Client: How can a small protein grip a target helix whose exposed face mixes nonpolar patches with charged side chains? The target is a bacterial putative 2'-deoxynucleoside 5'-phosphate N-hydrolase 1.

Its sequence is: MNIYFSCSITGGRNDQQIYQKMVEFMVARGHEVLTAHLSKADILEDERVISPLEVYQRDVKWVDQCDVLIAEVSTPSHGVGYEIALALLQEKPVLCCYQSGHTVSKMILGNTHPTLSLYAYQDAQDVLGELDRYLRALEISA

The starting minibinder, of 63 residues, is: MEKEHPTLSDEDLEDLKELVKENPAYAKYFRKLGYAAMYQMAALLRKGATEEEKKEMLEKGEQ

Structure prediction before any mutation:
């Protein structure tokens, strides 16, 4: 499947580690992660992402092309929230994962869109297990 | 958060796979109504749902 992975690029090194594990897992299962570069530690140094217009156009195109959007929402991000809403309006399946105990926006927690799923995880092993089950379920419905 | 995170077991996933293999219309239903619909169908299958009960769930999802 084509996966749009959505995460905060300002979340710091600890968040980056979980993002990298999630992306590596999805790639190892044979999925194409359109946004795999966001999980890398050097994303903020990537000068190729220079123009806001270029970022916007690229990411909207990738949301349009994806089969599913997987968001890690433990760290608030305007971009992540925007991408979730855009995917849901296109009736794309969306999974929002967050670390248990983190405060997540009521705009996500209260969202009743039928293709939005939420998962509060304890650790990396937990979120990767749910990611595996979720993606296998989507393949059944593909 | 105390709200349940419905999960599908390996057995549930195999049951749903067999359901879609027998009748592909269920795949379209799951695409439209998402993971929660798959969870609800898996629960019905664990209870031994009849063909009529499965079709009723499919029809309600088309509303």
């Amino acid at each position: 499947m084509n996966i749009y992975f959505s995460c905060s690029i300002t979340g710091g090194r600890n968040d980056q580690q979980i993002y990298q594990k999630m992306v590596e897992f999805m790639v190892a299962r044979g999925h194409e992660v359109l946004t795999a570069h966001l999980s890398k530690a050097d994303i903020l140094e990537d000068e190729r992402v220079i123009s806001p217009l270029e970022v916007y156009q690229r990411d909207v195109k990738w949301v349009d092309q994806c089969d599913v959007l997987i968001a890690e929402v433990s760290t608030p991000s305007h971009g992540v929230g925007y991408e979730i809403a855009l995917a849901l309006l296109q009736e794309k399946p969306v999974l929002c994962c967050y670390q248990s105990g983190h405060t997540v926006s009521k705009m996500i927690l209260g969202n009743t869109h039928p293709t939005l799923s939420l998962y509060a995880y304890q650790d990396a092993q937990d979120v990767l297990g749910e990611l595996d089950r979720y993606l296998r379920a989507l393949e059944i419905s593909a | 958060m105390e709200k349940e995170h419905p999960t599908l077991s390996d057995e549930d996933l195999e049951d749903l796979k067999e359901l879609v293999k027998e009748n592909p219309a269920y795949a379209k239903y799951f695409r439209k109504l998402g993971y929660a619909a798959m969870y609800q169908m898996a629960a019905l299958l664990r209870k031994g749902a009849t063909e009529e009960e499965k079709k009723e769930m499919l029809e309600k999802g088309e509303q």

Consultant: It has to cover the nonpolar surface while leaving charges paired or in water. None of these binders has been made or tested, so every structure and binding effect is a prediction.

From the binder's first helix, L13, L16, K17 and V20 gather around target I140, and D10 forms a salt bridge with target R136. From the second, A27 and R31 meet target S141. From the third, Y35 and M38 cover target A137 and its neighbours.

Client: What happens when the binder takes T7E, L16R and A27L?

Consultant: Predicted binding is much weaker. Originally, loop residue T7 grazes target Y119, E130 and R133, L16 rests on target I140, and A27 on target S141. The new design has no reliable pose. A charged arginine beside the isoleucine may be unfavorable, but the substitutions cannot be judged separately.

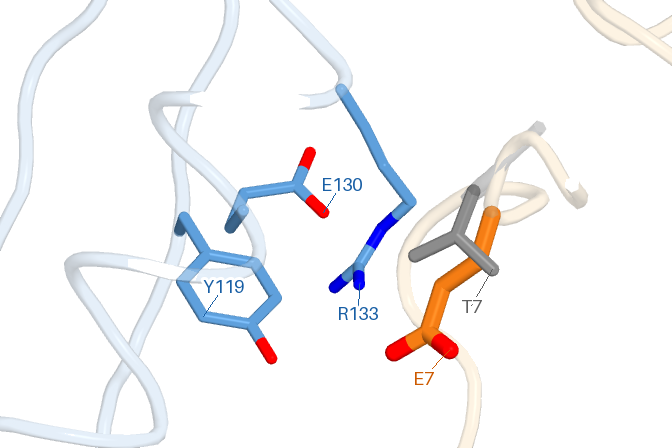
T7E overlaid on the earlier pose near target Y119, E130 and R133, with the old side chain gray, the new one orange and target residues blue. Each close-up shows one of several predicted models, with close polar atoms joined by dashes; a bond that most other predictions lack is treated as absent in the text.

Client: And D10F, L16K and K17A, all in the first helix?

Consultant: These also weaken predicted binding greatly. Phenylalanine cannot replace the salt bridge to target R136, while the other substitutions add a charge and shorten a side chain beside target I140. Any of these could matter, and the binder's placement is too uncertain to show new contacts.

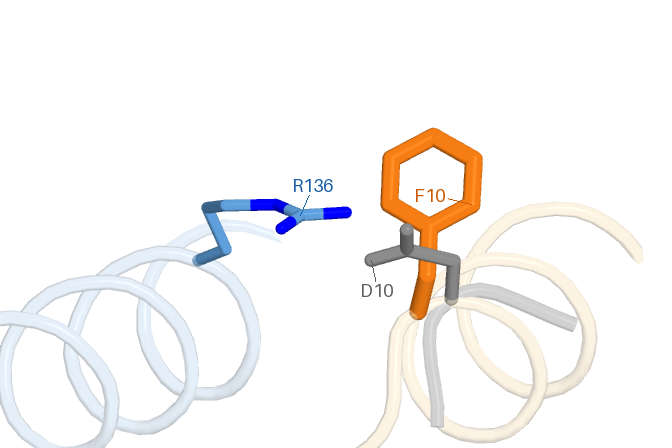
D10F overlaid on the earlier pose, with target R136.

Client: What about V20W, A27N and G34S?

Consultant: Predicted binding falls sharply, leaving no dependable pose. Binder V20 and A27 are small residues against target I140 and S141, so larger ones may crowd them. Loop residue G34, at the edge of target P114, may also allow a backbone shape that serine disfavors.

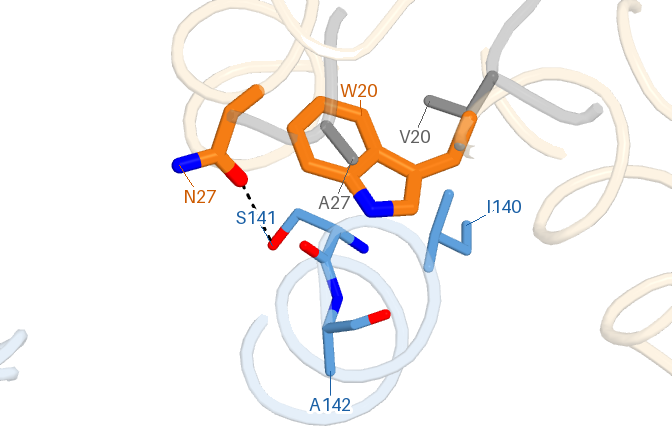
V20W and A27N, with target I140, S141 and A142.

Client: What does F30S do alone?

Consultant: It makes predicted binding much weaker. F30, in the second helix, only brushes target S141, so direct contact hardly explains why the serine design cannot be placed reliably. The ring may support the binder's own helical packing.

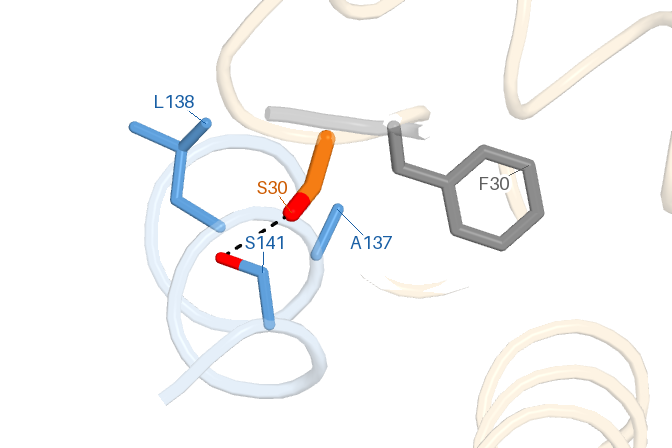
F30S, with target A137, L138 and S141.

Client: And L13A?

Consultant: Predicted binding is weaker. The leucine reaches from the first helix across target R136, A137 and I140. Alanine gives no trustworthy pose, and its methyl group is probably too short to cover that patch.

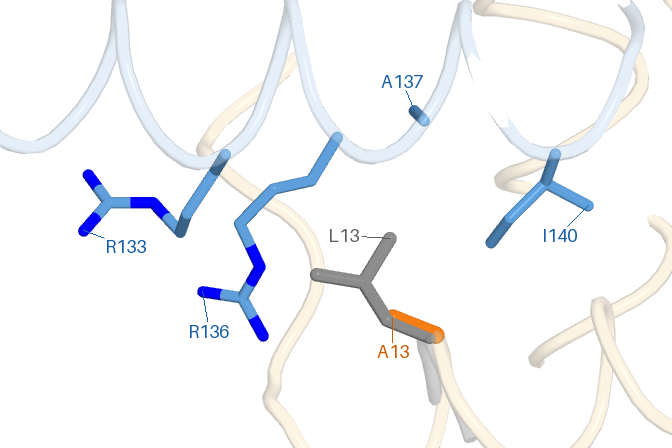
L13A overlaid on the earlier pose, with target R133, R136, A137 and I140.

Client: How does D10E fare?

Consultant: Predicted binding is about the same. Glutamate keeps the salt bridge to target R136 but also approaches the negative charge of target D132. The extra length brings no evident benefit, and the start remains the working design.

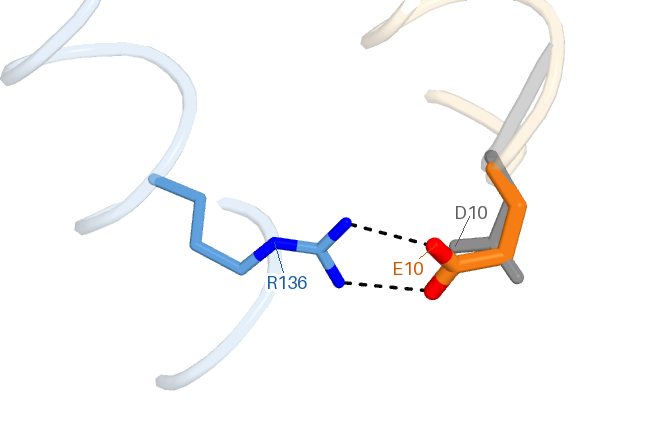
D10E, with target R136.

Client: What comes of Y29M, L33N and E62L?

Consultant: Predicted binding is stronger, and this becomes the working design. Binder positions 29 and 62, in the second and fourth helices, have no lasting target contact before or after. Position 33 skims target P114 either way, and binder L16 loses its contact with target I140. The contacts do not explain the gain, and no single substitution can take the credit.

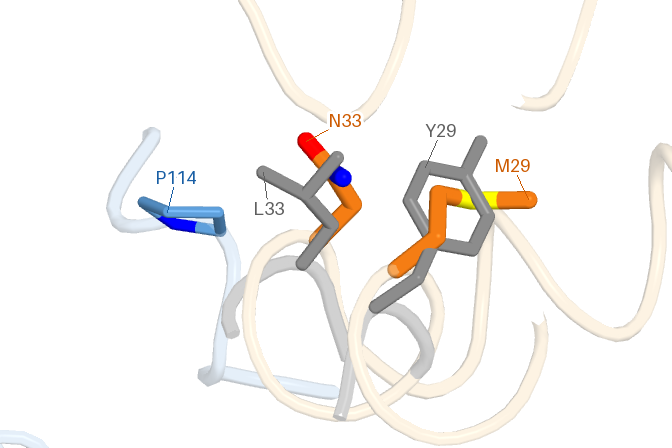
L33N and Y29M, with target P114.

Client: Suppose that design takes K3S, F30E and K32S?

Consultant: Much weaker binding is predicted, with no credible pose. Beforehand, loop residue K3 has no steady partner, F30 grazes target S141, and K32 grazes target P114 and T115. Glutamate, like serine, replaces the ring at position 30 with a polar group, which fits a packing role, though the other substitutions may contribute.

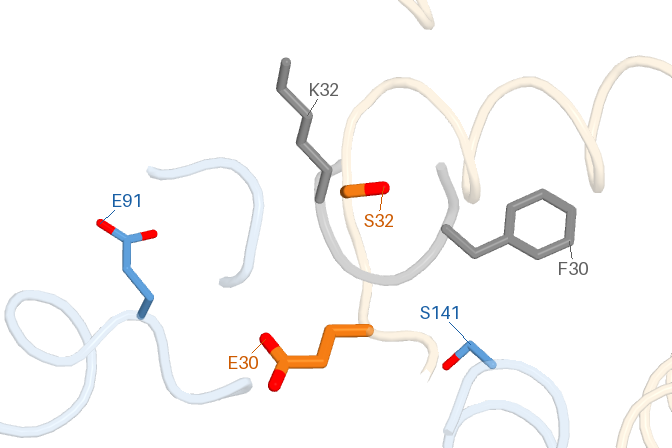
K32S and F30E overlaid on the earlier pose, with target E91 and S141.

Client: What about K3Y, L13Q and N33W?

Consultant: Predicted binding is far weaker. Yet binder Y3 now lies against target L109, and W33 against target P114. Q13 keeps leucine's neighbours and adds hydrogen bonds to target R136 and the backbone of R133 and A137. Target I140 regains binder L16 but loses M38. Burying a polar amide may cost more than its hydrogen bonds repay, although L13Q is not isolated here.

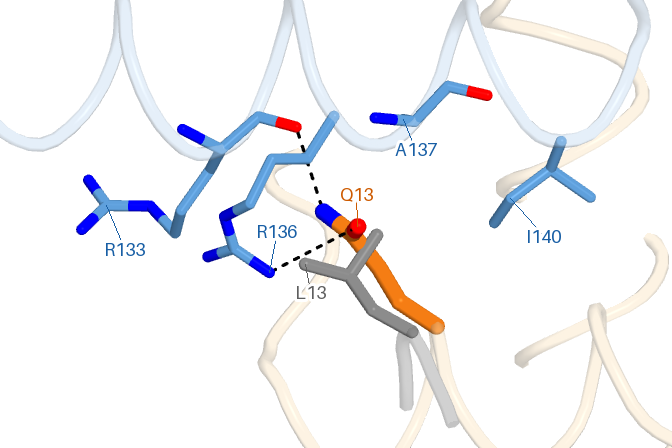
L13Q, with target R133, R136, A137 and I140.

Client: And Y39Q, in the third helix?

Consultant: This strengthens predicted binding and joins the working design. The tyrosine has no persistent target contact, whereas glutamine just reaches target E130. Binder F30 also settles against target S141, while binder H5 leaves target Y119. The gain may reflect a small adjustment of the interface more than glutamine's own faint contact.

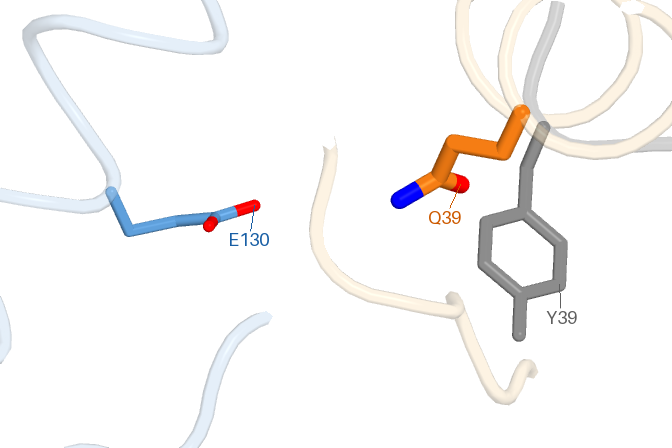
Y39Q, with target E130.

Client: How do K17R, A27K and L45I compare with that?

Consultant: They give weaker predicted binding. Binder R17 still lies on target I140 but nears the positive charge of target R136. K27 keeps contact with target S141 and adds a hydrogen bond to the backbone of target A142, while F30 loses S141. Position 45 has no steady partner either way. Repulsion or disturbed packing could be responsible.

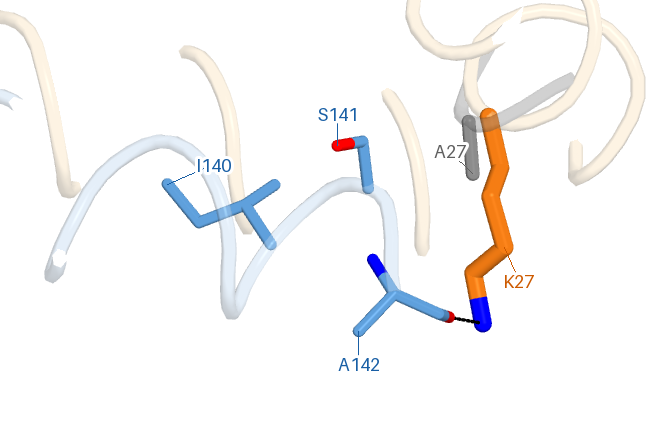
A27K, with target I140, S141 and A142.

Client: What if K17R comes with H5T and M41Y?

Consultant: Again predicted binding weakens. Arginine retains the contact with target I140, and binder positions 5 and 41 make no stable target contact before or after. Binder F30 loses its hold on target S141, but the cause is unclear.

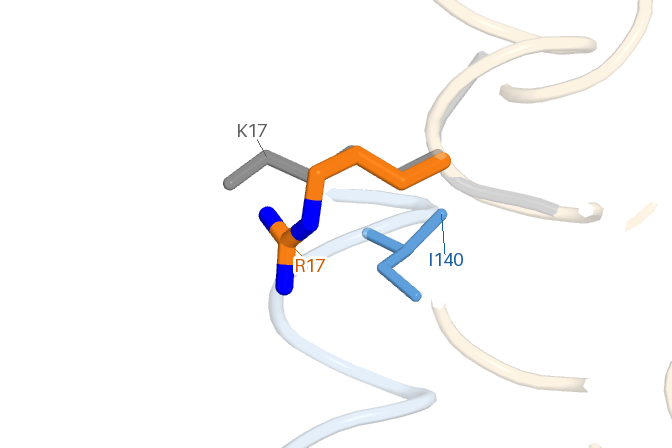
K17R, with target I140.

Client: And T7Y, D10Q and Y35F?

Consultant: The predicted loss of binding is large. In the working design, T7 leans on target R133, D10 pairs with target R136, and Y35 hydrogen-bonds to target E130 while covering Y134 and A137. Glutamine lacks the charge and phenylalanine the hydroxyl for those polar links. No reliable pose emerges, and the blame cannot be divided.

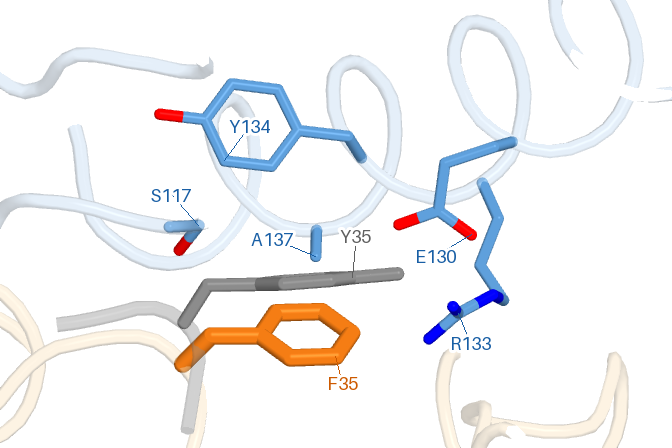
Y35F, with target S117, E130, R133, Y134 and A137.

Client: What do S9T, K17R and R31K do?

Consultant: Binding is predicted to be weaker. Loop position 9 remains without a steady partner, and position 17 stays on target I140. R31 rests against target S141 and hydrogen-bonds to its backbone, whereas lysine only brushes target T115 and S141. Binder F30 and M38 lose S141 too. Arginine's broad, flat end may help organize this corner.

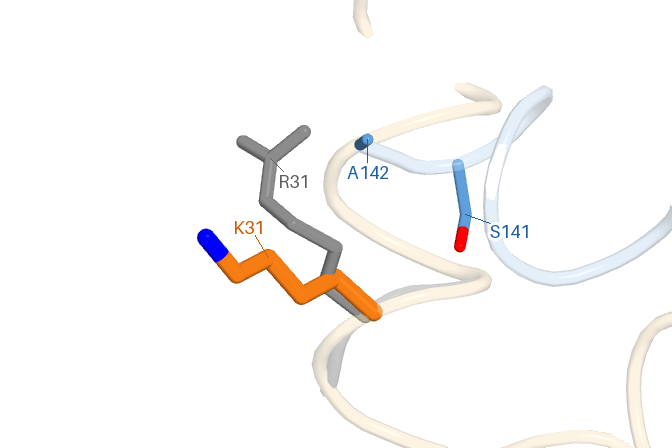
R31K, with target S141 and A142.

Client: How about Y35Q alone?

Consultant: Predicted binding is weaker. Glutamine still touches target Y134 and hydrogen-bonds to its backbone, but gives up target E130 and A137. Binder F30 and M38 also come away from target S141. The amide apparently cannot match tyrosine's reach and nonpolar surface.

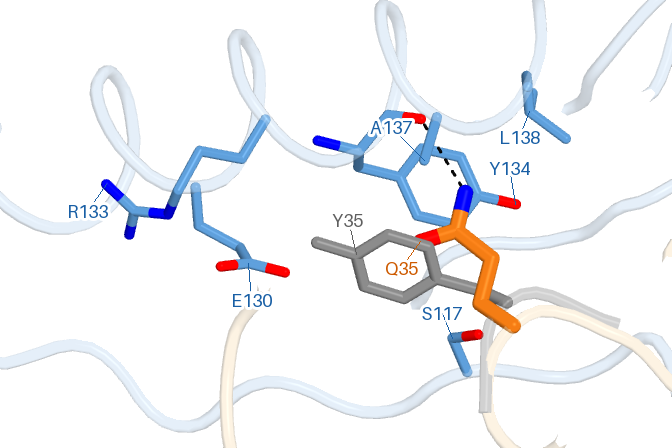
Y35Q, with target S117, E130, R133, Y134, A137 and L138.

Client: And L8F, K32E and Y35I?

Consultant: Predicted binding drops steeply, and the pose shifts. Binder I35 meets target Y134 and L138, without tyrosine's links to E130 and A137. Where loop residue L8 grazes target R133 and A137, F8 hydrogen-bonds to R133 through its own backbone and presses on A137. E32 loses the light contact with target P114 and T115. Binder T7 trades target R133 for hydrogen bonds to E130, and F30 leaves target S141. The new contacts seem a poor exchange for the old arrangement.

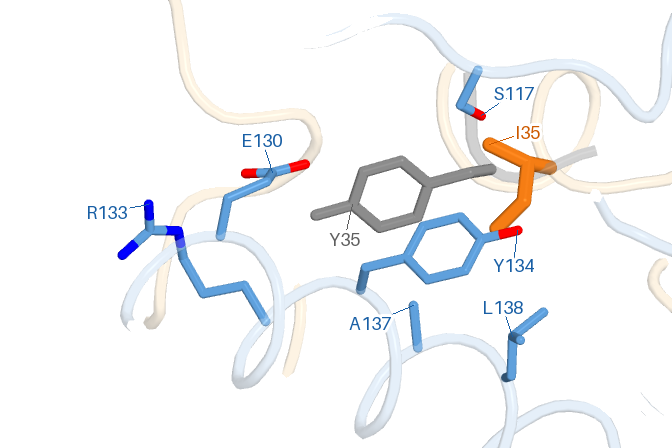
Y35I, with target S117, E130, R133, Y134, A137 and L138.

Client: What does K17R do by itself?

Consultant: It leaves predicted binding essentially unchanged and is not kept. Both side chains lie against target I140, presumably through their hydrocarbon stems. The losses in earlier designs containing K17R therefore probably arise from its companions or from the combinations.

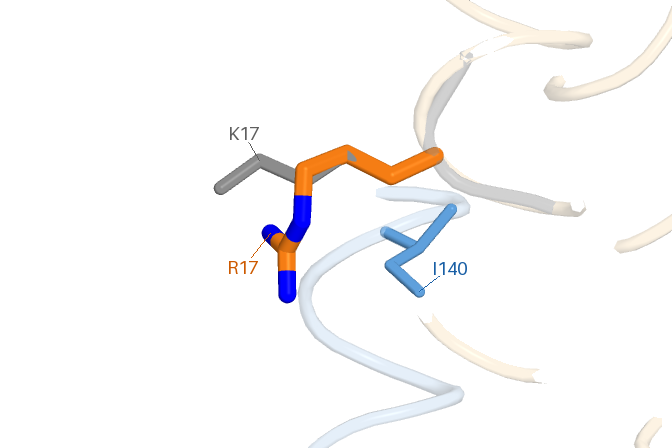
K17R, with target I140.

Client: And Y35K?

Consultant: Predicted binding becomes much weaker. Lysine forms a salt bridge with target E130 but no longer covers Y134 and A137. Binder T7 also loses target R133, and M38 loses target S141. A charge pair seems unable to replace the ring's packing.

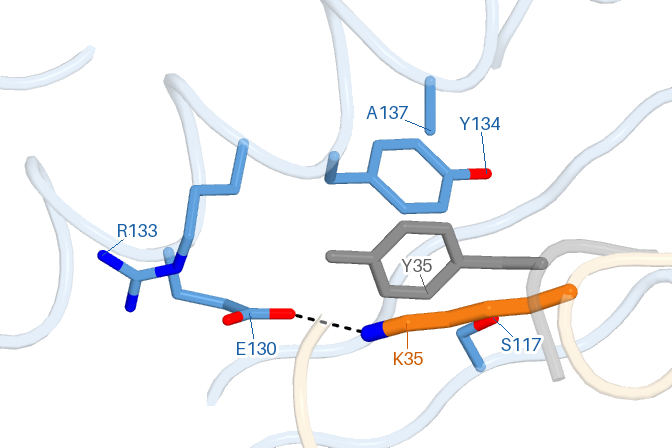
Y35K, with target S117, E130, R133, Y134 and A137.

Client: Which design is best overall?

Consultant: The working design carrying Y29M, L33N, Y39Q and E62L. Its predicted binding is much stronger than the start's, and its interface is modelled with confidence.

Its sequence is: MEKEHPTLSDEDLEDLKELVKENPAYAKMFRKNGYAAMQQMAALLRKGATEEEKKEMLEKGLQ

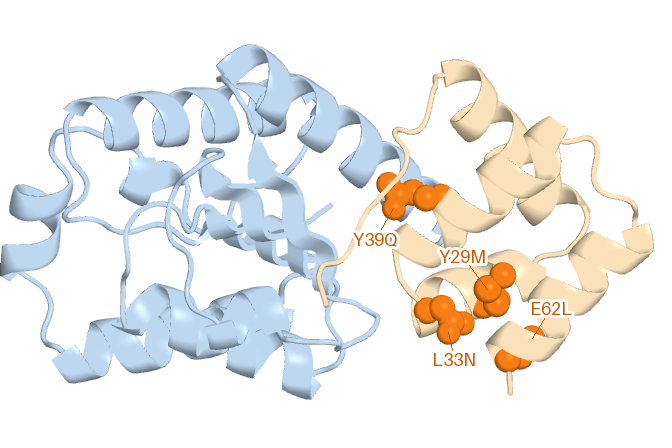
The final complex, with the target pale blue, the binder pale orange and side chains that differ from the start as orange spheres.

Client: So what does this target want from a binder?

Consultant: The predictions favor nonpolar cover over target A137 and I140, supplied by binder L13, L16, V20 and M38, with lysine or arginine at 17. They favor tyrosine at binder position 35, its ring on target Y134 and A137 and its hydroxyl reaching E130. Either acidic residue at binder position 10 pairs with target R136. Around target S141, the favored arrangement has a small A27, an aromatic F30 and a hydrogen-bonding R31.

They disfavor shrinking L13, making F30 polar or removing the ring of Y35. Charges at binder position 16 and bulk at 27 also look risky, though only combined substitutions suggest it. The predicted gains come from outside the central contacts, through glutamine at 39 and the grouped substitutions at 29, 33 and 62, while an added hydrogen bond or salt bridge is no assurance of stronger predicted binding when packing is lost.